Engineer: The target is a DUF309 domain-containing protein from Planctomycetaceae, possibly just one domain of it. Where does our 84-residue minibinder sit?

Target: MRPPYTYVPGKKPHPTRDPAGHSYGSPERSCVAPDPLNPGACPAFREGLDLFRAGYYWEAHEAWEAVWNAAGRRGAVADFLKGLIKLAAAGVKVYEGLPEGVRRHATRARELFEETGSELGETPFGLSVSALVSLCDHLVESPPAKPAEPAGQPVALWSLEG

Starting binder: MTLDEFVEELRKRMRKKIRAIIKGKLSAAKAYSKFEGALDDVEDELYDFAEENGVDAELVRDIFFELEEEMHKEFAKKLKERNQ

Predicted starting complex, target first:
């Protein structure tokens, strides 16, 4: 089930803290430890991926943060997830119209993906490290303009190959 | 210590770290690398605080998202001023 809007700081109600938020009062997301060789073993990871592909960048960020915490926040798996979290944060910055924020988050994401690729192989969680790095390079070189759509309307800005 | 007091302590530590990095005469790339490392440490400490004190992880995520943006703006400004 997709939320009626994607959170844009300052423009929409905070999803879980604002009584008008789209997920206010929702149960805490449960999360098991992720497995980079079996992404289906962690439903929250797949939820983050589906949300990201649909342009729900804040919500993908939240889902992947839960996975990152379940991974213990340290180590190659956690660092790869942080790369995805930073990439989602870049999407939020696109909606905020903050291209320097897009560049910063994409730069950090790129570093994380490259640092973990050798340990995790080429397709951790079924996602191509080289494709993720290429996306980050593109975002640094040419940050997308804020979409013309009203704030909170998700726009599928990027595909994640895998 | 309250969450607000801890966040303010982390902000002060980040500002001190930013000043030290800027003074260190590192290349822009190396300065950013050290800055990102300091942010990672602060993020981890903030999540540890939340676990130890029963603070909602989602609130911590919101706080760090804003703190991170604030610190990036300050760092970028100071780094630009140093290199001019």
């Amino acid at each position: 089930m997709r939320p009626p809007y994607t959170y844009v700081p300052g423009k929409k109600p905070h999803p879980t803290r604002d009584p008008a938020g789209h997920s206010y009062g929702s149960p805490e997301r449960s999360c098991v430890a992720p497995d980079p060789l079996n992404p289906g073993a962690c439903p929250a990871f797949r939820e983050g991926l589906d949300l990201f592909r649909a342009g729900y960048y804040w919500e993908a960020h939240e889902a992947w943060e839960a996975v990152w915490n379940a991974a213990g926040r340290r180590g190659a798996v956690a660092d790869f997830l942080k790369g995805l979290i930073k990439l989602a944060a870049a999407g939020v910055k696109v909606y905020e119209g903050l291209p320097e924020g897009v560049r910063r988050h994409a730069t950090r994401a790129r570093e994380l993906f490259e640092e973990t690729g050798s340990e995790l192989g080429e397709t951790p969680f079924g996602l191509s490290v080289s494709a993720l790095v290429s996306l980050c390079d593109h975002l640094v070189e040419s940050p997308p303009a804020k979409p013309a759509e009203p704030a909170g309307q998700p726009v599928a800005l990027w595909s994640l190959e895998g | 210590m309250t969450l607000d007091e801890f966040v303010e302590e982390l902000r002060k530590r980040m500002r001190k770290k930013i000043r030290a990095i800027i003074k260190g005469k590192l290349s822009a790339a190396k300065a950013y690398s050290k800055f990102e490392g300091a942010l990672d440490d602060v993020e981890d400490e903030l999540y540890d605080f939340a676990e130890e004190n029963g603070v909602d992880a989602e609130l911590v995520r919101d706080i760090f998202f804003e703190l991170e943006e604030e610190m990036h703006k300050e760092f970028a400004k100071k780094l630009k001023e140093r290199n001019q």

Analyst: Its second and third helices lie across target helices and loops rich in arginine and lysine, interspersed with glutamates and tryptophans. Every structure and outcome here is a model's prediction, not an experimental finding.

Engineer: The first trial is L59G+F64T+E68F, in binder helix 3. Leu59 rests against target Arg17, Phe64 has no steady partner, and Glu68 pairs with target Lys86.

Analyst: Computed binding goes down sharply from the start, our baseline, and no reliable pose emerges. Losing a salt bridge or loosening the helix with glycine could each contribute.

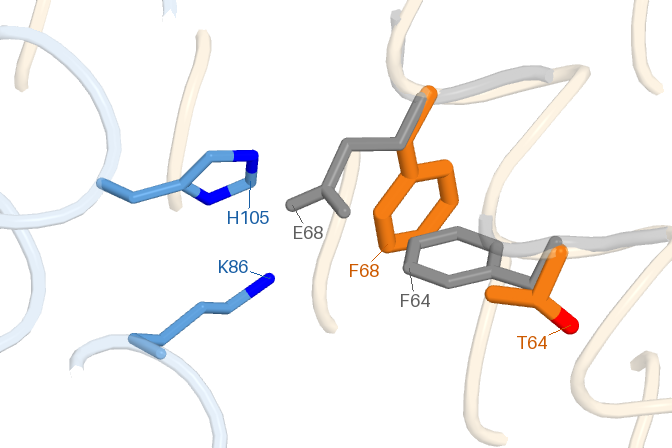
E68F and F64T overlaid on the earlier pose near target Lys86 and His105, with old side chains gray, new ones orange and target residues blue. Only one of the repeated predictions is pictured each time, with dashes for its possible hydrogen bonds; the discussion ignores those that don't recur across predictions.

Engineer: What about D44Y+Y47I, in helix 2? Asp44 pairs with target Arg73 and Arg74. Tyr47 hydrogen-bonds to target Glu65 and touches Trp68, Asn69 and Arg73.

Analyst: Predicted binding is about unchanged, so the baseline stays. Both new residues touch target Trp68, and Tyr44 also meets Arg74. New packing may offset the lost polar contacts.

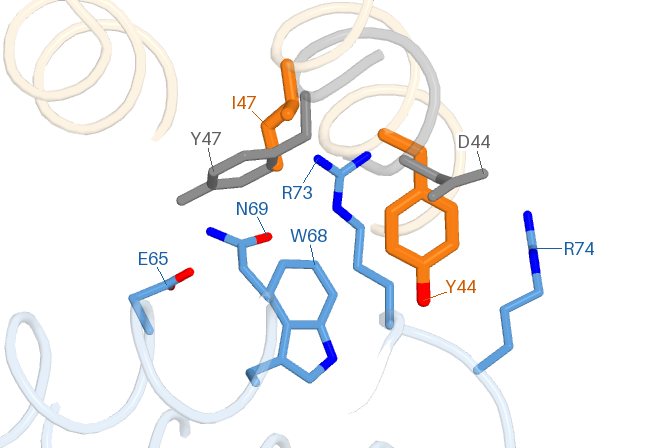
D44Y and Y47I beside target Glu65, Trp68, Arg73 and Arg74.

Engineer: And E43K? Glu43, in helix 2, touches target Trp68 and pairs with Lys82, close to Glu65.

Analyst: It comes out ahead in the prediction and becomes the baseline. Lys43 keeps the Trp68 contact and forms a salt bridge with target Glu65, probably turning repulsion into attraction.

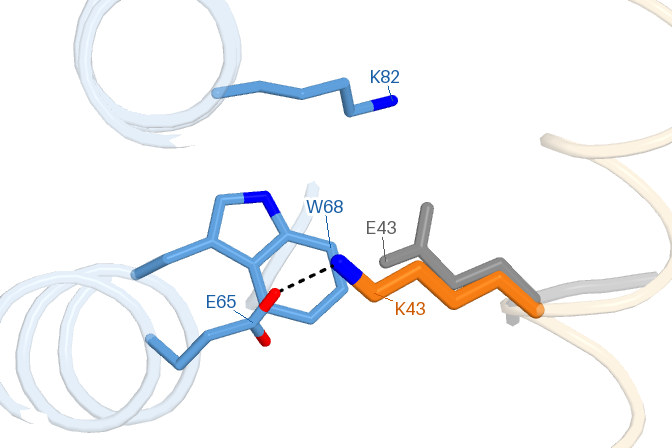
E43K among target Glu65, Trp68 and Lys82.

Engineer: Next is D62H+K73E, in helix 3. Asp62 hydrogen-bonds to target His14 and pairs with Arg17, near Glu62. Lys73 has no steady target contact.

Analyst: The pair is predicted to diminish binding greatly. His62 touches target His14 and Arg17 without either polar bond, and two salt bridges to target Arg104 disappear. Either mutation could be responsible.

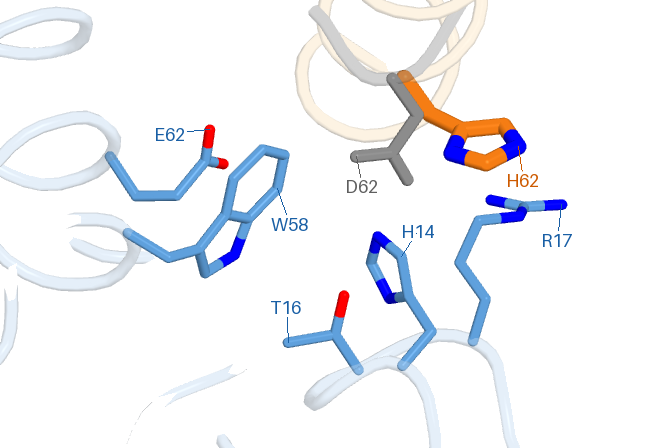
D62H near target His14, Arg17 and Glu62.

Engineer: How does D44Q fare? In the baseline, Asp44 pairs with target Arg74.

Analyst: Computed binding goes down. Gln44 leans on target Trp68, while binder Asp48 takes over Arg74. Contacts lost farther away, with target Arg104 and Thr16, may matter, but the local change offers no clear explanation.

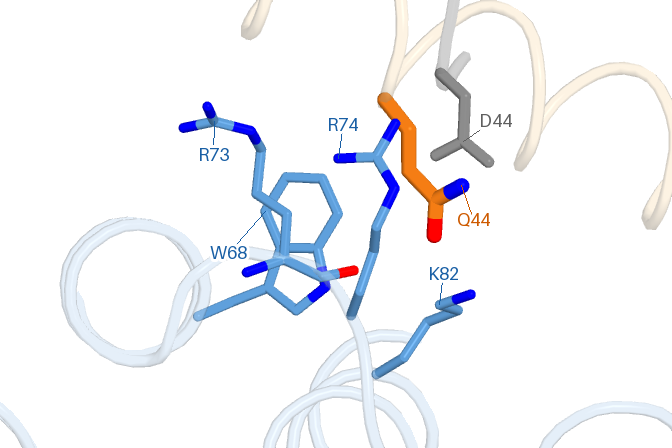
D44Q with target Trp68, Arg73 and Arg74.

Engineer: Consider E36K+R61L+E66N. In helix 2, Glu36 pairs with target Lys86 and Arg104. In helix 3, Arg61 pairs with target Glu62, and Glu66 grazes target Arg17.

Analyst: This comes out far behind in the prediction, with no dependable placement. Putting lysine among positive charges and removing Arg61's salt bridge are plausible causes, though neither is isolated.

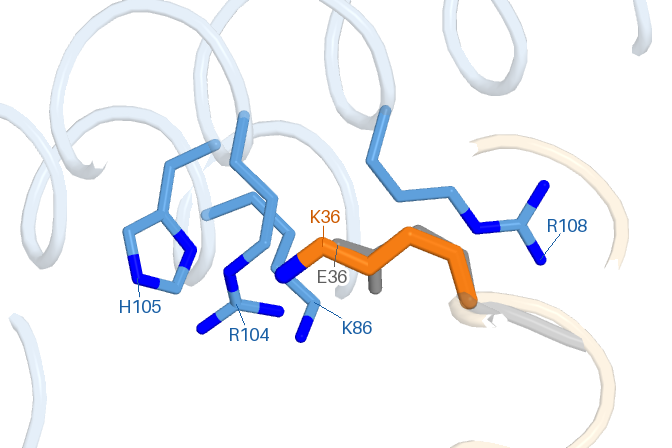
E36K overlaid on the earlier pose near target Lys86, Arg104 and Arg108.

Engineer: What of K43F, replacing the lysine that meets target Glu65 and Trp68?

Analyst: Computed binding drops steeply, and the pose becomes uncertain. Phenylalanine could pack against tryptophan but cannot pair with glutamate, suggesting that charge matters here.

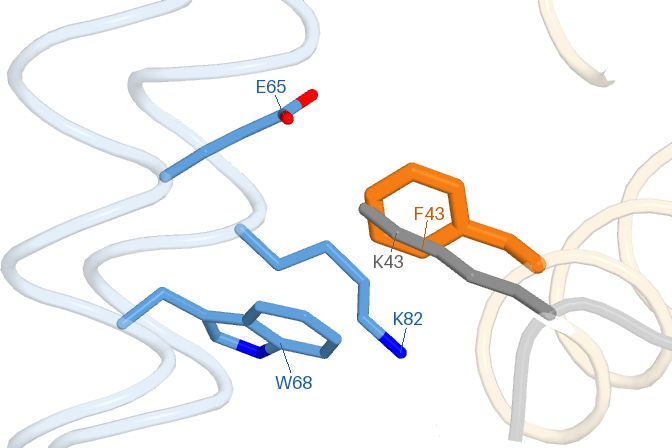
K43F beside target Glu65, Trp68 and Lys82.

Engineer: And L39E? Leu39, in helix 2, only brushes target Arg104.

Analyst: It is predicted to diminish binding greatly. Glu39 finds no steady partner, the binder shifts, and its Asp44 loses target Arg74. The leucine may support the binder's own hydrophobic packing.

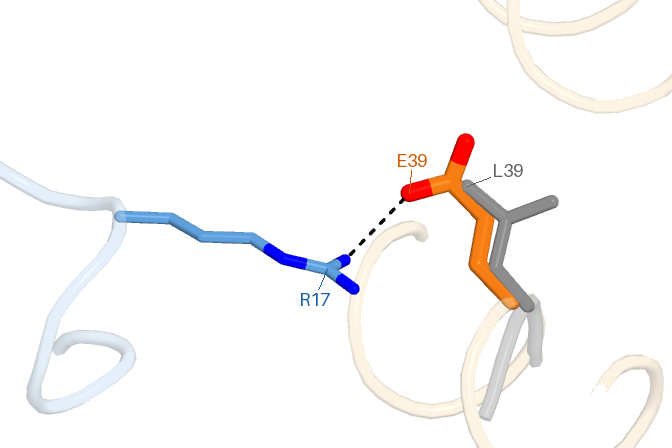
L39E with target Arg17, the old binder overlaid on the new pose.

Engineer: Take D62N+E69R+H72A, in helix 3. Asp62 engages target His14 and Arg17, Glu69 pairs with target Lys93, and His72 touches target Glu100 and Arg104.

Analyst: The prediction puts it far behind, without a trustworthy pose. Removing two acids that face positive partners probably hurts, although trimming His72 could too.

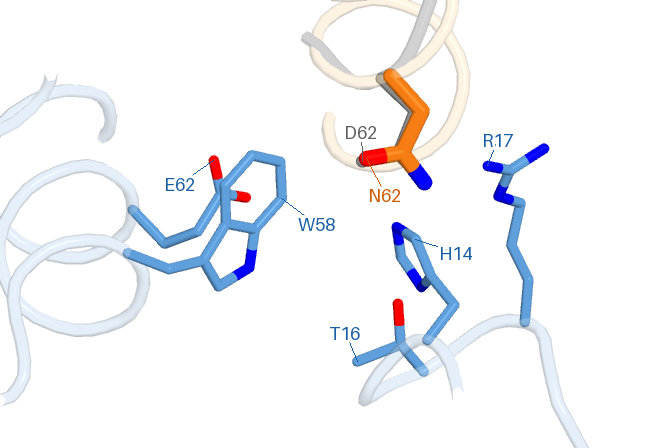
D62N overlaid on the earlier pose near target His14 and Arg17.

Engineer: How about K43R+D62G? Lys43 has its salt bridge to target Glu65, and Asp62 its bonds to target His14 and Arg17.

Analyst: Computed binding falls a long way, leaving no convincing arrangement. Arginine keeps the charge but changes shape, while glycine removes a side chain and may weaken the helix. Their effects cannot be separated.

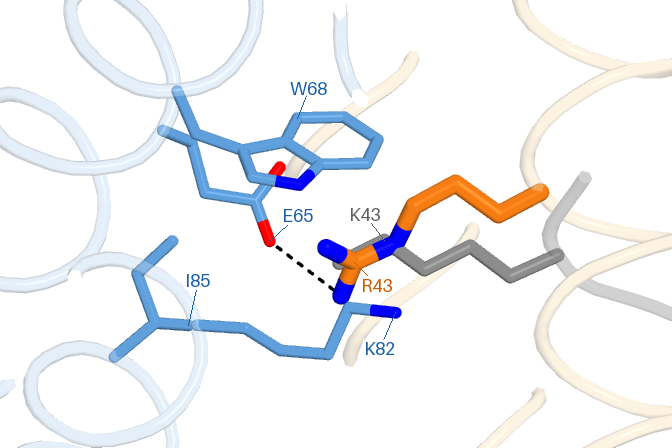
K43R among target Glu65, Trp68, Lys82 and Ile85.

Engineer: Then F35D+E36F+Y47H, in helix 2. Phe35 grazes target Arg104, Glu36 pairs with target Lys86 and Arg104, and Tyr47 meets target Glu65, Trp68, Asn69 and Arg73.

Analyst: It comes out far behind in the prediction and cannot be placed reliably. Losing Glu36's charge is one suspect, and disturbed packing at either aromatic position is another.

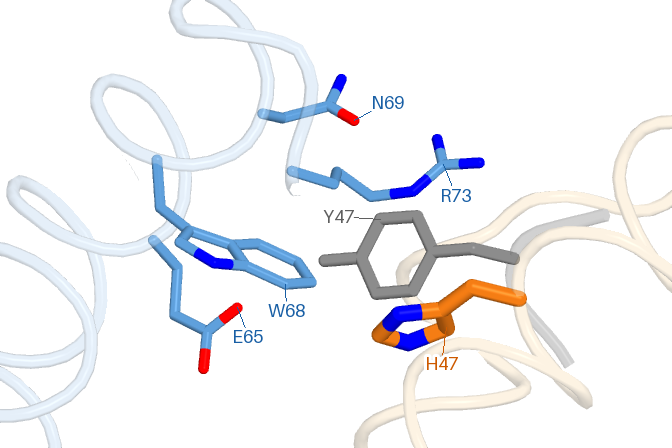
Y47H overlaid on the earlier pose near target Glu65, Trp68 and Arg73.

Engineer: What happens with G37R+E58R? Gly37, in helix 2, has no steady partner. Glu58, in helix 3, hydrogen-bonds to target Thr16.

Analyst: Together they are predicted to boost binding, and both join the baseline. Arg37 pairs with target Glu115, despite nearby Arg108. Arg58 hydrogen-bonds to target Ser26's backbone and touches Glu28. Both long side chains seem to reach acidic spots, but neither earns the credit alone.

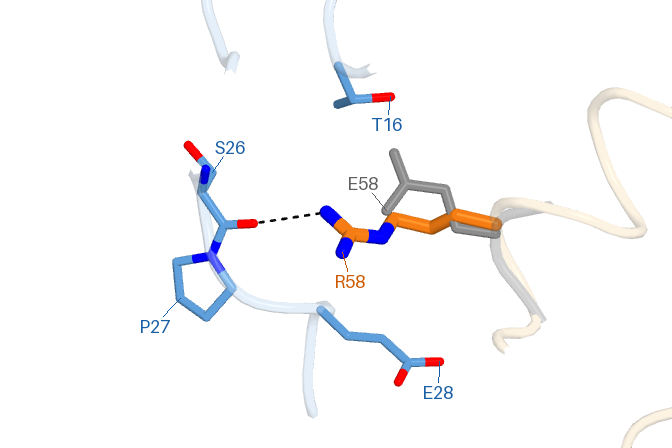
E58R beside target Thr16, Ser26, Pro27 and Glu28.

Engineer: And Y47F? Tyr47 now hydrogen-bonds to target Glu65 and lies against Trp68 and Arg73.

Analyst: Computed binding goes up, making this the baseline. Phe47 retains both packing contacts, while target Glu65 gains a salt bridge with binder Arg61. The hydroxyl appears dispensable, and removing it may free that glutamate.

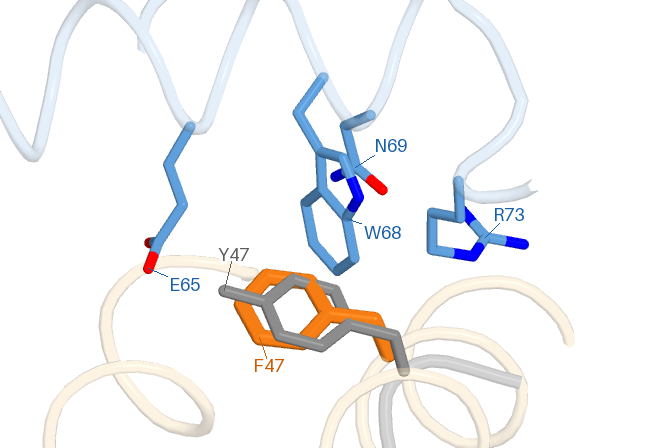
Y47F with target Glu65, Trp68 and Arg73.

Engineer: Next is D62H+F65Y+N83D, in helix 3. Asp62 still engages target His14 and Arg17, Phe65 rests on target Trp58, and Asn83 has no steady target contact.

Analyst: The trio comes out ahead in the prediction and is carried forward. His62 hydrogen-bonds to target Arg17, Tyr65 keeps Trp58, and Asp83 remains unpartnered. D62H also appeared in a losing trial, so its companions or the changed baseline probably matter.

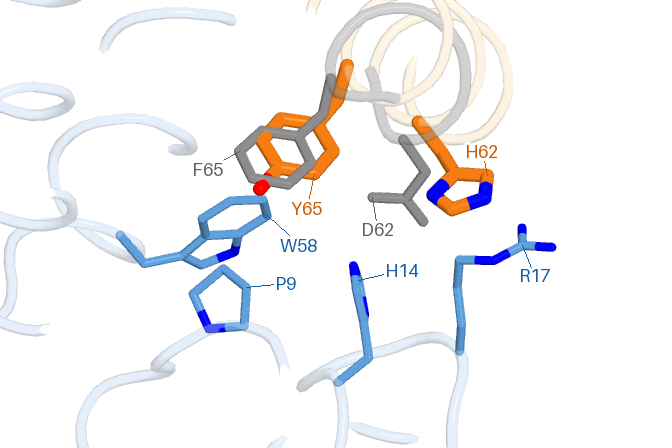
D62H and F65Y near target Pro9, His14, Arg17 and Trp58.

Engineer: What about A76E? Ala76, in helix 3, makes no lasting target contact.

Analyst: It is predicted to diminish binding, so the baseline stays. Glu76 pairs with target Arg104, but binder Glu36 loses that salt bridge, and two other polar contacts vanish. The acids may compete for one arginine.

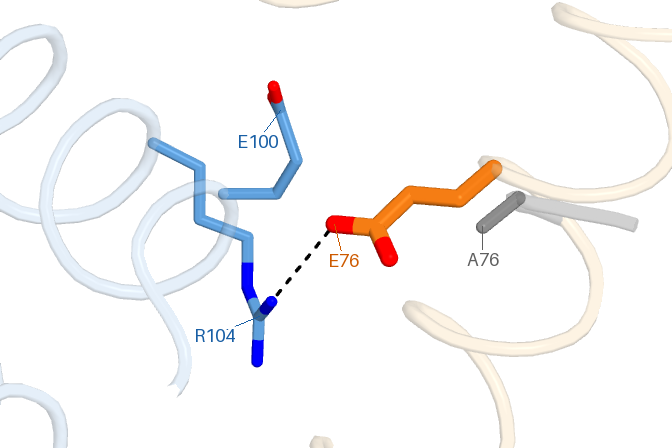
A76E beside target Glu100 and Arg104.

Engineer: Which design is best overall?

Analyst: G37R+E43K+Y47F+E58R+D62H+F65Y+N83D, which is far ahead of the start in the prediction and has a confidently modelled interface.

Final binder: MTLDEFVEELRKRMRKKIRAIIKGKLSAAKAYSKFERALDDVKDELFDFAEENGVDARLVRHIFYELEEEMHKEFAKKLKERDQ

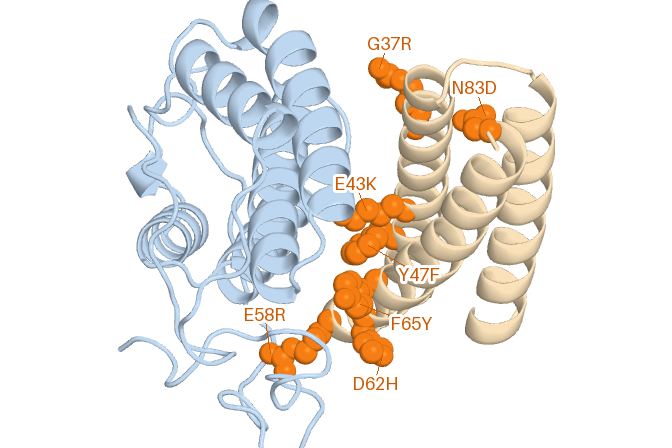
The final complex, with the target pale blue, the binder pale orange and side chains changed from the start as orange spheres.

Engineer: So what does this target want?

Analyst: The predictions favor matching charges locally. Binder acids at 36, 40 and 68 face the target's Lys82, Lys86, Arg104 and Arg108 cluster. Those at 48 and 51 meet its Arg73 loop, and Glu69 meets its Lys93. Target glutamates suit lysine at binder position 43 and arginines at 37, 58 and 61. Binder Phe47 and an aromatic ring at 65 cover target Trp68 and Trp58, while a polar residue at 62 engages target Arg17.

The predictions disfavor phenylalanine at 43, glutamine at 44 and glutamate at 39 or 76. Replacing Glu36 or putting glycine into helix 3 also looks risky, though that evidence comes only from combined mutations.